# Designing a minibinder for a PepSY domain-containing protein

The target is a PepSY domain-containing protein from a Candidatus Woesearchaeota archaeon.

Target sequence: MLEFKQALSKLHASETFRDYQKKNASSYLTNSLHINEWQINYFSPKTHLITSFIINSKIDSKIKKKTLEAKNQKFPVLNKNKIHIDVEKALSNSVNNASSNELNKSNGVTIIIIQTENSIPVWNISIPTASLKVINIKVSAESGDILEKSEKSIIETR

Starting binder sequence: SERNLKILVIIWQEKGKIKYKTYLVDEDSDEILEALEEGEASSPMEVVVKGIKLAATYSKQPPKIILLKL

Predicted structure:
């Protein structure tokens, strides 16, 4: 898995992003997520559009771009310079604080989000389980501290 | 005016196939603003992952996911 800062550097070096930025000078990095590959999201306050860039680990792969309407929402800035703990360290910290029972419930899918919460960058790690609950762990990207750990039923059966 | 939005995901089974629809919802009014994606999936968990991905993109909150038993 690419570290987030490596994925971000690959994006910034791409012609796709340079062309985007020329047309969207007021846009900014707001968040990113990883499931099988990085999706890096930029928000344009001028157009109220979210542009998602899909980054994989292949050196010469093209970057895919998708654009969505933000529907009058505003998104915080994600300041990459405040990210002192990248994804592999954040995952290591989250695993060291998870019980073996929680790890055994995983189907091998881990959803990783980096976003600003309360003015700091936070790793939000979600592990869906076979019992249709989601284990959620928040790690400060500044300090590496575990900020929150929960198991939530986000699925309602009717 | 600024809105708080949520992703709503509805999952059901139809003739042995897992079906889903996703919606953008105004959190305050519970009004459905837009239908986003729909289709079939290999499992309910695949749809849960899609819902979390949509919510991370569109919203600041986790999705609401409803599994219909019929």
């Amino acid at each position: 898995m690419l570290e987030f800062k490596q994925a971000l550097s690959k994006l910034h070096a791409s012609e796709t992003f340079r062309d985007y930025q020329k047309k969207n000078a007021s846009s900014y990095l707001t968040n990113s997520l990883h499931i099988n590959e990085w999706q890096i999201n930029y928000f344009s306050p001028k157009t109220h559009l979210i542009t998602s860039f899909i980054i994989n680990s292949k050196i010469d792969s093209k970057i895919k771009k998708k654009t969505l309407e933000a529907k009058n929402q505003k998104f915080p800035v994600l300041n990459k310079n405040k990210i002192h703990i990248d994804v592999e360290k954040a995952l290591s910290n989250s695993v060291n604080n998870a019980s073996s029972n929680e790890l055994n419930k995983s189907n091998g899918v881990t959803i990783i989000i980096i976003q600003t919460e309360n003015s700091i960058p936070v790793w939000n790690i979600s592990i869906p389980t076979a019992s249709l609950k989601v284990i959620n762990i928040k790690v400060s990207a500044e300090s590496g501290d575990i900020l929150e750990k929960s198991e939530k039923s986000i699925i309602e059966t009717r | 005016s600024e809105r708080n939005l949520k992703i709503l995901v509805i999952i059901w089974q139809e003739k042995g196939k897992i079906k889903y629809k996703t919606y953008l919802v105004d959190e305050d009014s519970d009004e459905i603003l837009e239908a986003l994606e729909e289709g079939e999936a290999s499992s309910p968990m695949e749809v849960v992952v899609k819902g979390i991905k949509l919510a991370a993109t569109y919203s600041k909150q986790p999705p609401k996911i409803i599994l219909l038993k019929l």

Nothing here is measured experimentally: all structures and binding effects are computational predictions.

## The binder's helix and the target's strands

The first candidate makes two replacements in the binder, E to D at position 34 and V to L at position 49. Its predicted recognition of the target is poorer than that of the starting design. On the binder's third strand, D34 keeps the salt bridge that E34 makes with target K71. On the helix, V49 lies against target I35 and I111, whereas L49 exchanges I35 for V109. Binder M45 and I52 also lose hydrophobic contacts, with target L132 and I154 respectively. The longer leucine may unsettle the helix's fit, but the two replacements cannot be judged separately. Neither is kept.

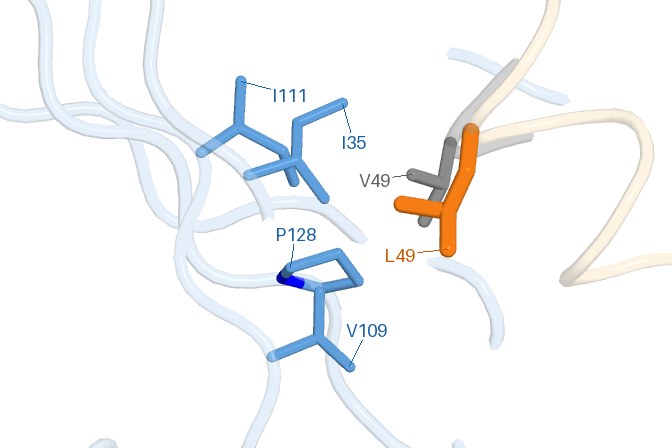
V to L at position 49 near target I35, V109, I111 and P128, with the old side chain in gray, the new one in orange and the target's residues in blue. Only one of the repeated predictions is pictured each time, with dashes for its possible hydrogen bonds; the text counts only contacts that most of the models share.

Replacing K with R at position 53 leaves the design a stronger binder in the prediction. Both side chains lay their aliphatic stems against target L33 and I35, but arginine's guanidinium group adds a hydrogen bond to target Q39. Nearby, binder V48 gains contact with target I154, and binder A56 with target L33. The benefit could come from the new bond, a snugger helix, or both. This candidate becomes the best design so far.

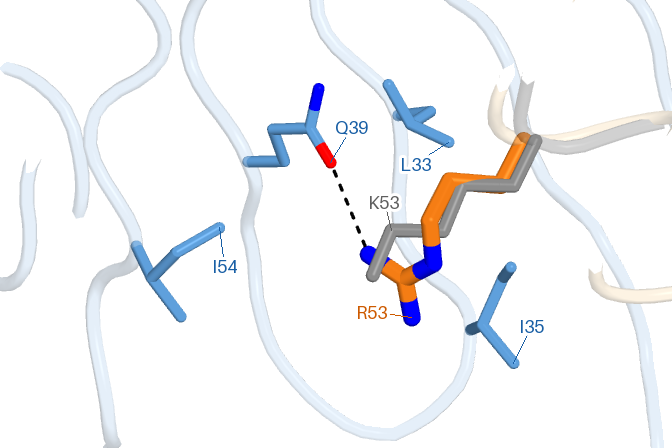
K to R at position 53, with target L33, I35, Q39 and I54.

Taken together, S to G at position 1 and V to S at position 49 appear to disfavor predicted binding strongly. The binder's first residue only grazes target N72 in either form. V49, however, now meets target I35, V109 and I111, and serine retains only I111. A small polar group covers these hydrophobic side chains poorly, making position 49 the likelier cause, although it is not tested alone. The pair is discarded.

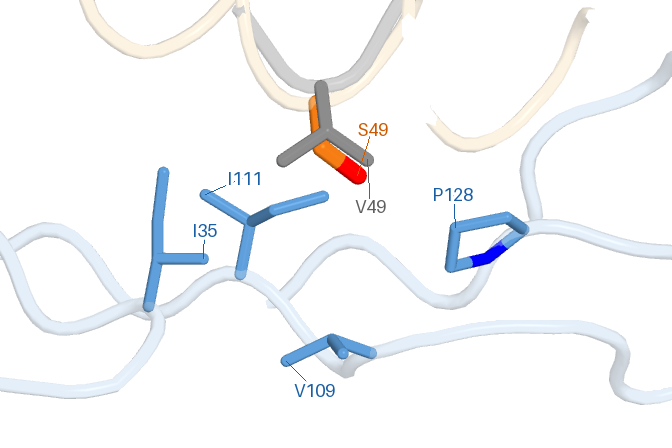
V to S at position 49, with target I35, V109, I111 and P128.

Predicted binding after I to Y at position 52 is worse than that of the best design so far. Binder I52 projects from the helix toward target I111 and I154, and tyrosine keeps only I111. Binder M45 also parts from target L132, and binder V49 from target I111, despite new contacts near the helix's far end. A broad, rigid ring with a polar tip may fit this site less well than an aliphatic chain. Isoleucine stays.

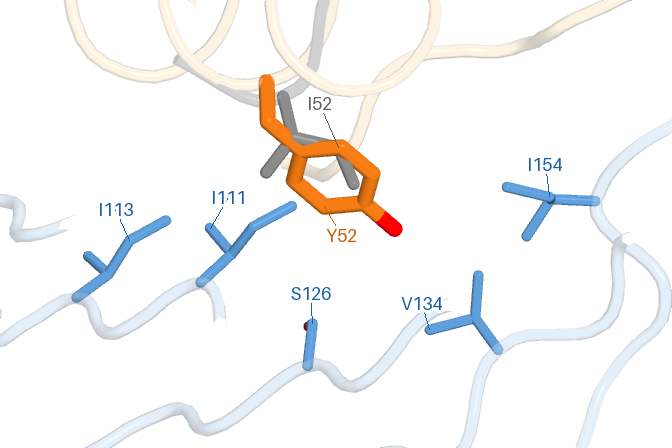
I to Y at position 52, with target I111, I113, S126, V134 and I154.

## The helix end and the edge strand

With L to I at position 33 and S to D at position 59, the binder is predicted to outperform the best design so far. On the binder's third strand, L33 touches target K71, whereas I33 has no lasting contact. In the loop after the helix, S59 only skims target Q73 and F75, but D59 rests against F75 and P76. Binder I65 also regains a backbone hydrogen bond with target I154, while binder L5 and L24 leave target K71. Better seating of the loop is plausible, but neither replacement can claim the gain alone. Both are carried forward.

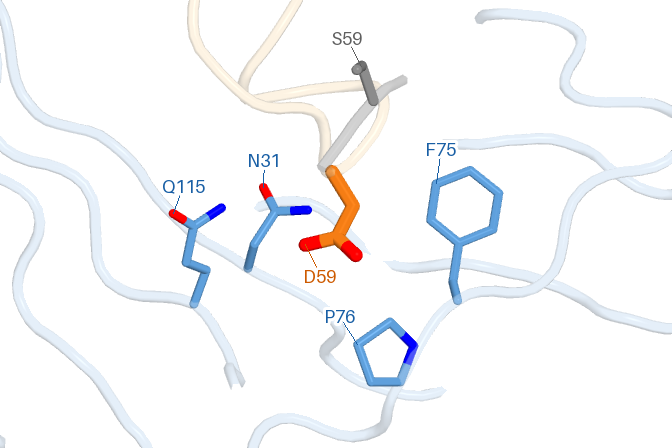
S to D at position 59, with target N31, F75, P76 and Q115 and the old binder laid onto the new pose.

If Y is replaced with F at position 58, binding is expected to stay flat. At the end of the helix, Y58 lies against target L68 and A70 and hydrogen-bonds to the backbone of target E69. Phenylalanine lacks the hydroxyl and loses that bond, but it keeps the hydrophobic contacts, adds target I50 and makes a backbone hydrogen bond with target Q73. The hydroxyl thus seems dispensable. With no gain, Y58 remains.

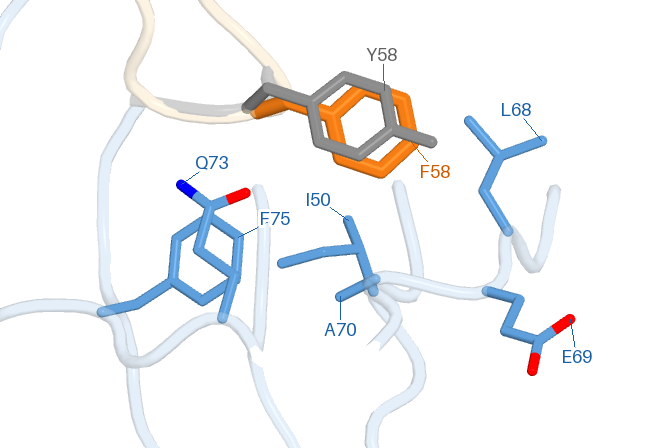
Y to F at position 58, with target I50, L68, E69, A70, Q73 and F75.

In the candidate combining Y to F at position 58 with K to D at position 69, predicted recognition is about equal to that of the best design so far. F58 makes the same exchange of contacts as before. Position 69 follows the binder's fourth strand, which pairs edge to edge with the target. D69 gives up lysine's side-chain contact with target R158 but preserves the backbone hydrogen bonding to it. This probably explains why even a charge reversal matters so little. Neither replacement is adopted.

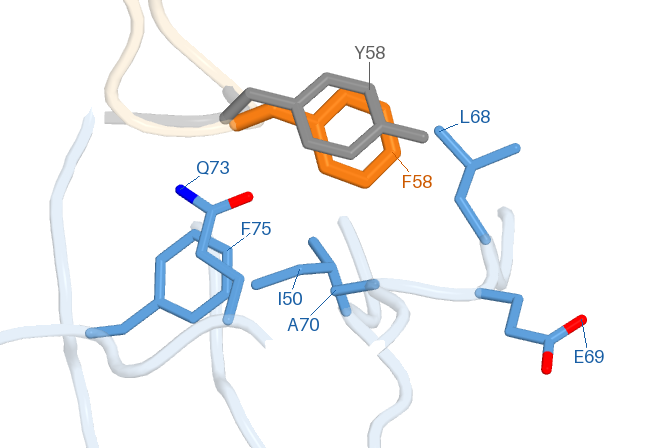
Y to F at position 58, shown with target I50, L68, E69, A70, Q73 and F75.

Replacing L with D at position 68 leaves an equally good binder in the prediction. On the binder's fourth strand, both residues merely brush target R158, and neighboring binder K69 loses its side-chain contact with that arginine. The new negative charge forms no salt bridge, a reminder that opposite charges need suitable geometry as well as proximity. Leucine is retained.

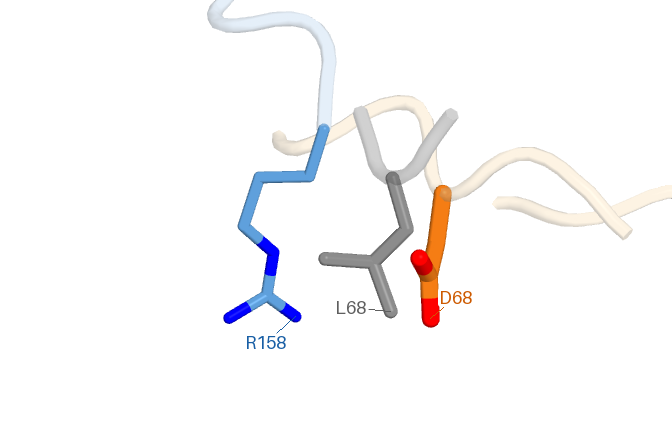
L to D at position 68, with target R158.

## The middle of the helix and its flanks

Taken together, E to D at position 2 and R to P at position 53 appear to disfavor predicted binding heavily. Binder E2 has only a glancing contact with target K74, which D2 loses. P53 abandons target L33, I35 and Q39 and touches I111 instead. The whole binder shifts, breaking the hydrogen bonds from binder A56 to target N31 and from binder T57 to target Q39. Proline lacks the amide hydrogen that a helix needs, so distortion there is the likely cause, though the pair does not isolate it. The candidate is dropped.

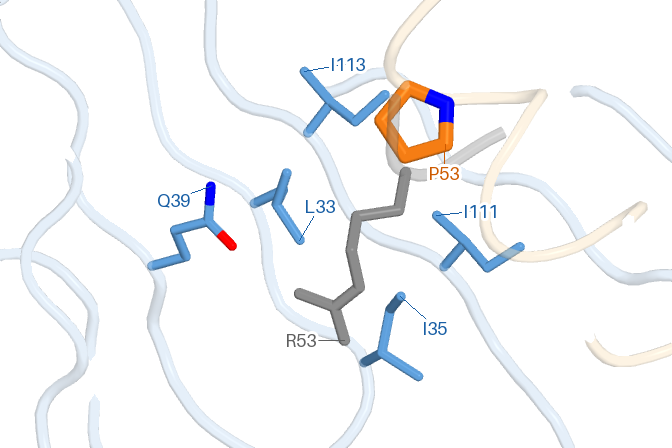
R to P at position 53, with target L33, I35, Q39, I111 and I113.

Predicted binding after R to L at position 53 and K to Q at position 69 is on par with that of the best design so far. Binder L53 covers target L33 and I35 but cannot hydrogen-bond to Q39. Binder Q69 maintains the backbone link to target R158 while its side chain moves to T157. The bond from position 53 to Q39 therefore seems optional, perhaps because leucine's hydrophobic contact compensates. The best design so far is unchanged.

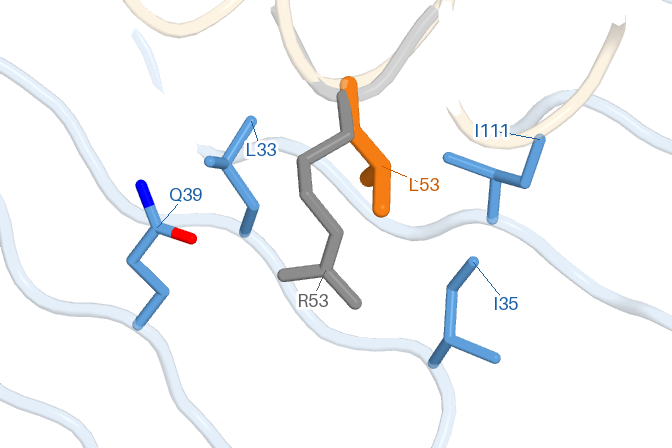
R to L at position 53, with target L33, I35, Q39 and I111.

With R to Q at position 53 and A to V at position 56, the binder is predicted to perform like the best design so far. Binder Q53 reproduces arginine's contacts with target L33 and I35 and its hydrogen bond to Q39, suggesting that positive charge is unnecessary. Binder V56 keeps alanine's backbone hydrogen bond with target N31 and its contact with I113, and also reaches L33. The slightly larger side chain fits in this setting but brings no net gain, and the pair is set aside.

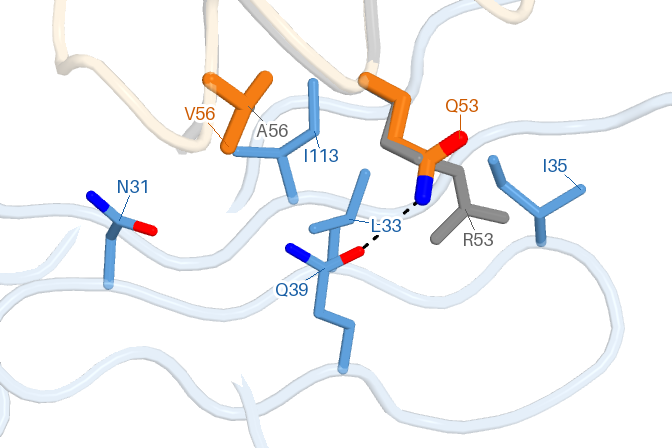
R to Q at position 53 and A to V at position 56, with target N31, L33, I35, Q39 and I113.

If the binder receives E to Y at position 34 and I to M at position 52, binding is expected to go up. E34 by now has no persistent partner, whereas Y34 lies against target E69 and hydrogen-bonds to the backbone of target K71. M52 keeps target I111 and trades I154 for V134. Methionine's flexible, unbranched chain may follow this hydrophobic surface better than the tyrosine tried there earlier. Either replacement could supply the gain, and both enter the best design so far.

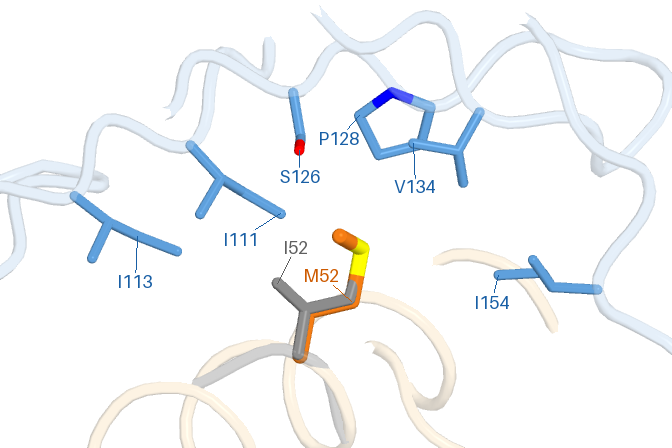
I to M at position 52, with target I111, I113, S126, P128, V134 and I154.

In the candidate with A to F at position 56 and D to E at position 59, predicted recognition is far poorer than in the best design so far. No reliable bound arrangement emerges, so new contacts cannot be described. Beforehand, binder A56 sits close against target N31, L33 and I113, and binder D59 against target F75 and P76. A phenyl ring may be too large for alanine's space, although the longer acid could also contribute. Both replacements are rejected.

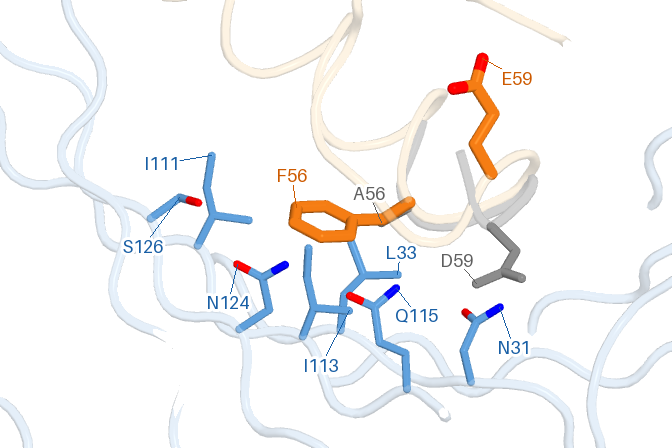
A to F at position 56 and D to E at position 59, laid onto the earlier design's pose, with target N31, L33, I111, I113, Q115, N124 and S126.

## The hydrophobic face and its rim

Replacing V with I at position 49 leaves an equally good binder in the prediction. Isoleucine holds valine's contact with target I35 and extends to V109, while binder M52 loses target V134. Unlike the leucine and serine tried here, it shares valine's branching next to the backbone and stays on I35, which may be why it is tolerated. Valine remains.

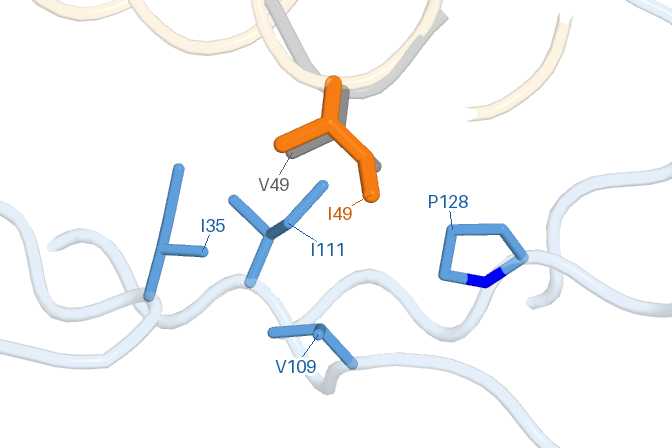
V to I at position 49, with target I35, V109, I111 and P128.

Taken on its own, K to R at position 69 appears neutral for predicted binding. Arginine preserves the backbone hydrogen bonding and side-chain contact with target R158 and adds contact with target T157. Acidic, neutral and basic residues have all fared alike here, which points to the backbone as the useful part. Lysine stays.

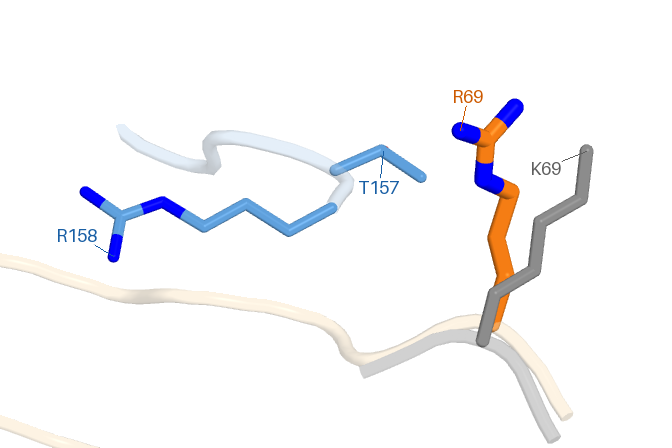
K to R at position 69, with target T157 and R158.

Predicted binding after Y to I at position 58 is on par with that of the best design so far. Isoleucine retains target I50 and L68, loses A70 and the hydrogen bond to E69, and makes a backbone hydrogen bond with target Q73. Elsewhere, binder Y34 and A56 lose hydrogen bonds, while binder R3 gains a backbone pairing with target N72. These changes may offset one another, and an aromatic ring seems unnecessary. The replacement is not carried forward.

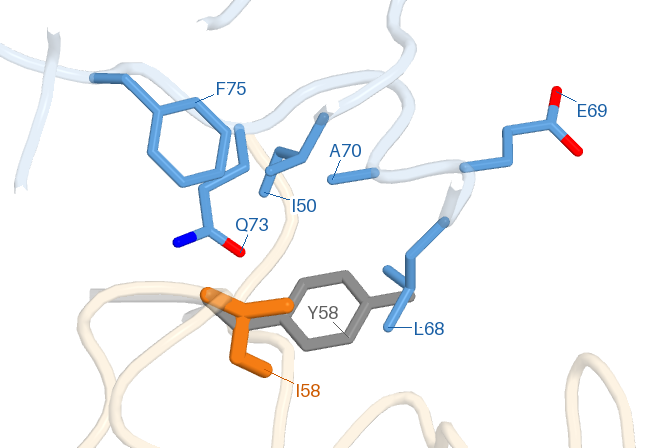
Y to I at position 58, with target I50, L68, E69, A70, Q73 and F75.

With M to Q at position 52, the binder is predicted to underperform the best design so far by a wide margin. Methionine lies against target I111 and V134, but with glutamine the binder cannot be placed dependably at all. The side chains are similar in length, so polarity is the likely problem: burying an amide among hydrophobic groups costs it its hydrogen bonds to water. Methionine is kept.

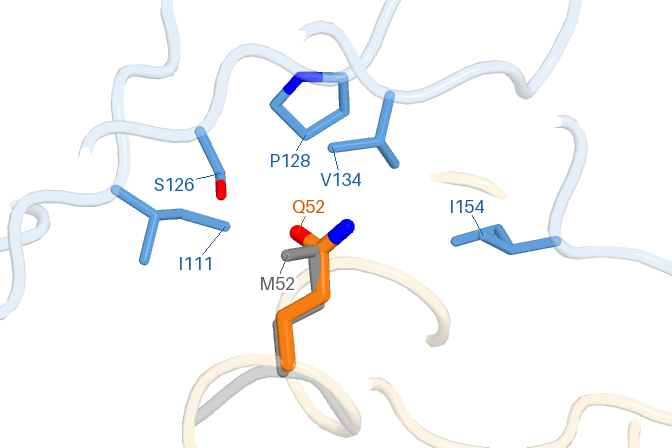
M to Q at position 52, laid onto the earlier design's pose, with target I111, S126, P128, V134 and I154.

If the binder receives L to N at position 5 and A to V at position 56, binding is expected to go down sharply. The modelled complex is too uncertain to reveal contacts. Beforehand, L5 on the binder's first strand touches target Q73, and binder A56 meets target N31, L33 and I113. Valine was tolerated earlier, which casts suspicion on the polar asparagine. However, that valine sat beside binder Q53 and I52, so crowding with R53 and M52 remains possible. Neither replacement is kept.

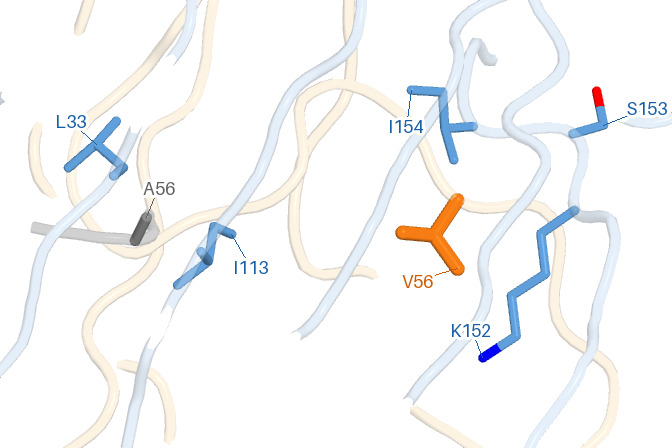
A to V at position 56, laid onto the earlier design's pose, with target L33, I113, K152, S153 and I154.

## What the target asks of a binder

The best design overall carries L to I at position 33, E to Y at position 34, I to M at position 52, K to R at position 53 and S to D at position 59. It is predicted to bind far better than the starting design, and its interface is modelled with confidence.

Final binder sequence: SERNLKILVIIWQEKGKIKYKTYLVDEDSDEIIYALEEGEASSPMEVVVKGMRLAATYDKQPPKIILLKL

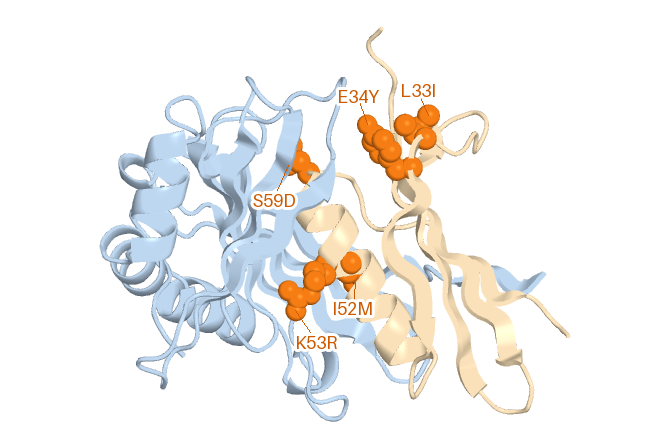
The whole final complex, with the target in pale blue, the binder in pale orange and the side chains that differ from the start as orange spheres.

The predictions favor a helix with a closely fitted hydrophobic face over target L33, I35, I111, I113 and V134. On the binder, that means valine or isoleucine at position 49, an aliphatic chain such as methionine at 52, and a small residue at 56, most safely alanine. Position 53 needs to cover target L33 and I35: arginine improves on lysine, and candidates with leucine or glutamine match it. Position 58 accepts aromatic or aliphatic hydrophobes against target I50 and L68. At the rim, binder Y34 and D59 are favored, though each arrives with another replacement.

The binder's fourth strand supplies the other anchor, with I65, L67 and the following K69 pairing through their backbones with target I154, E156 and R158. Changing the charge at binder position 68 or 69 offers little predicted benefit.

The predictions argue most directly against glutamine or tyrosine at binder position 52. From paired replacements, they also caution against serine or leucine at 49, proline at 53, a large ring at 56 and a polar residue at 5.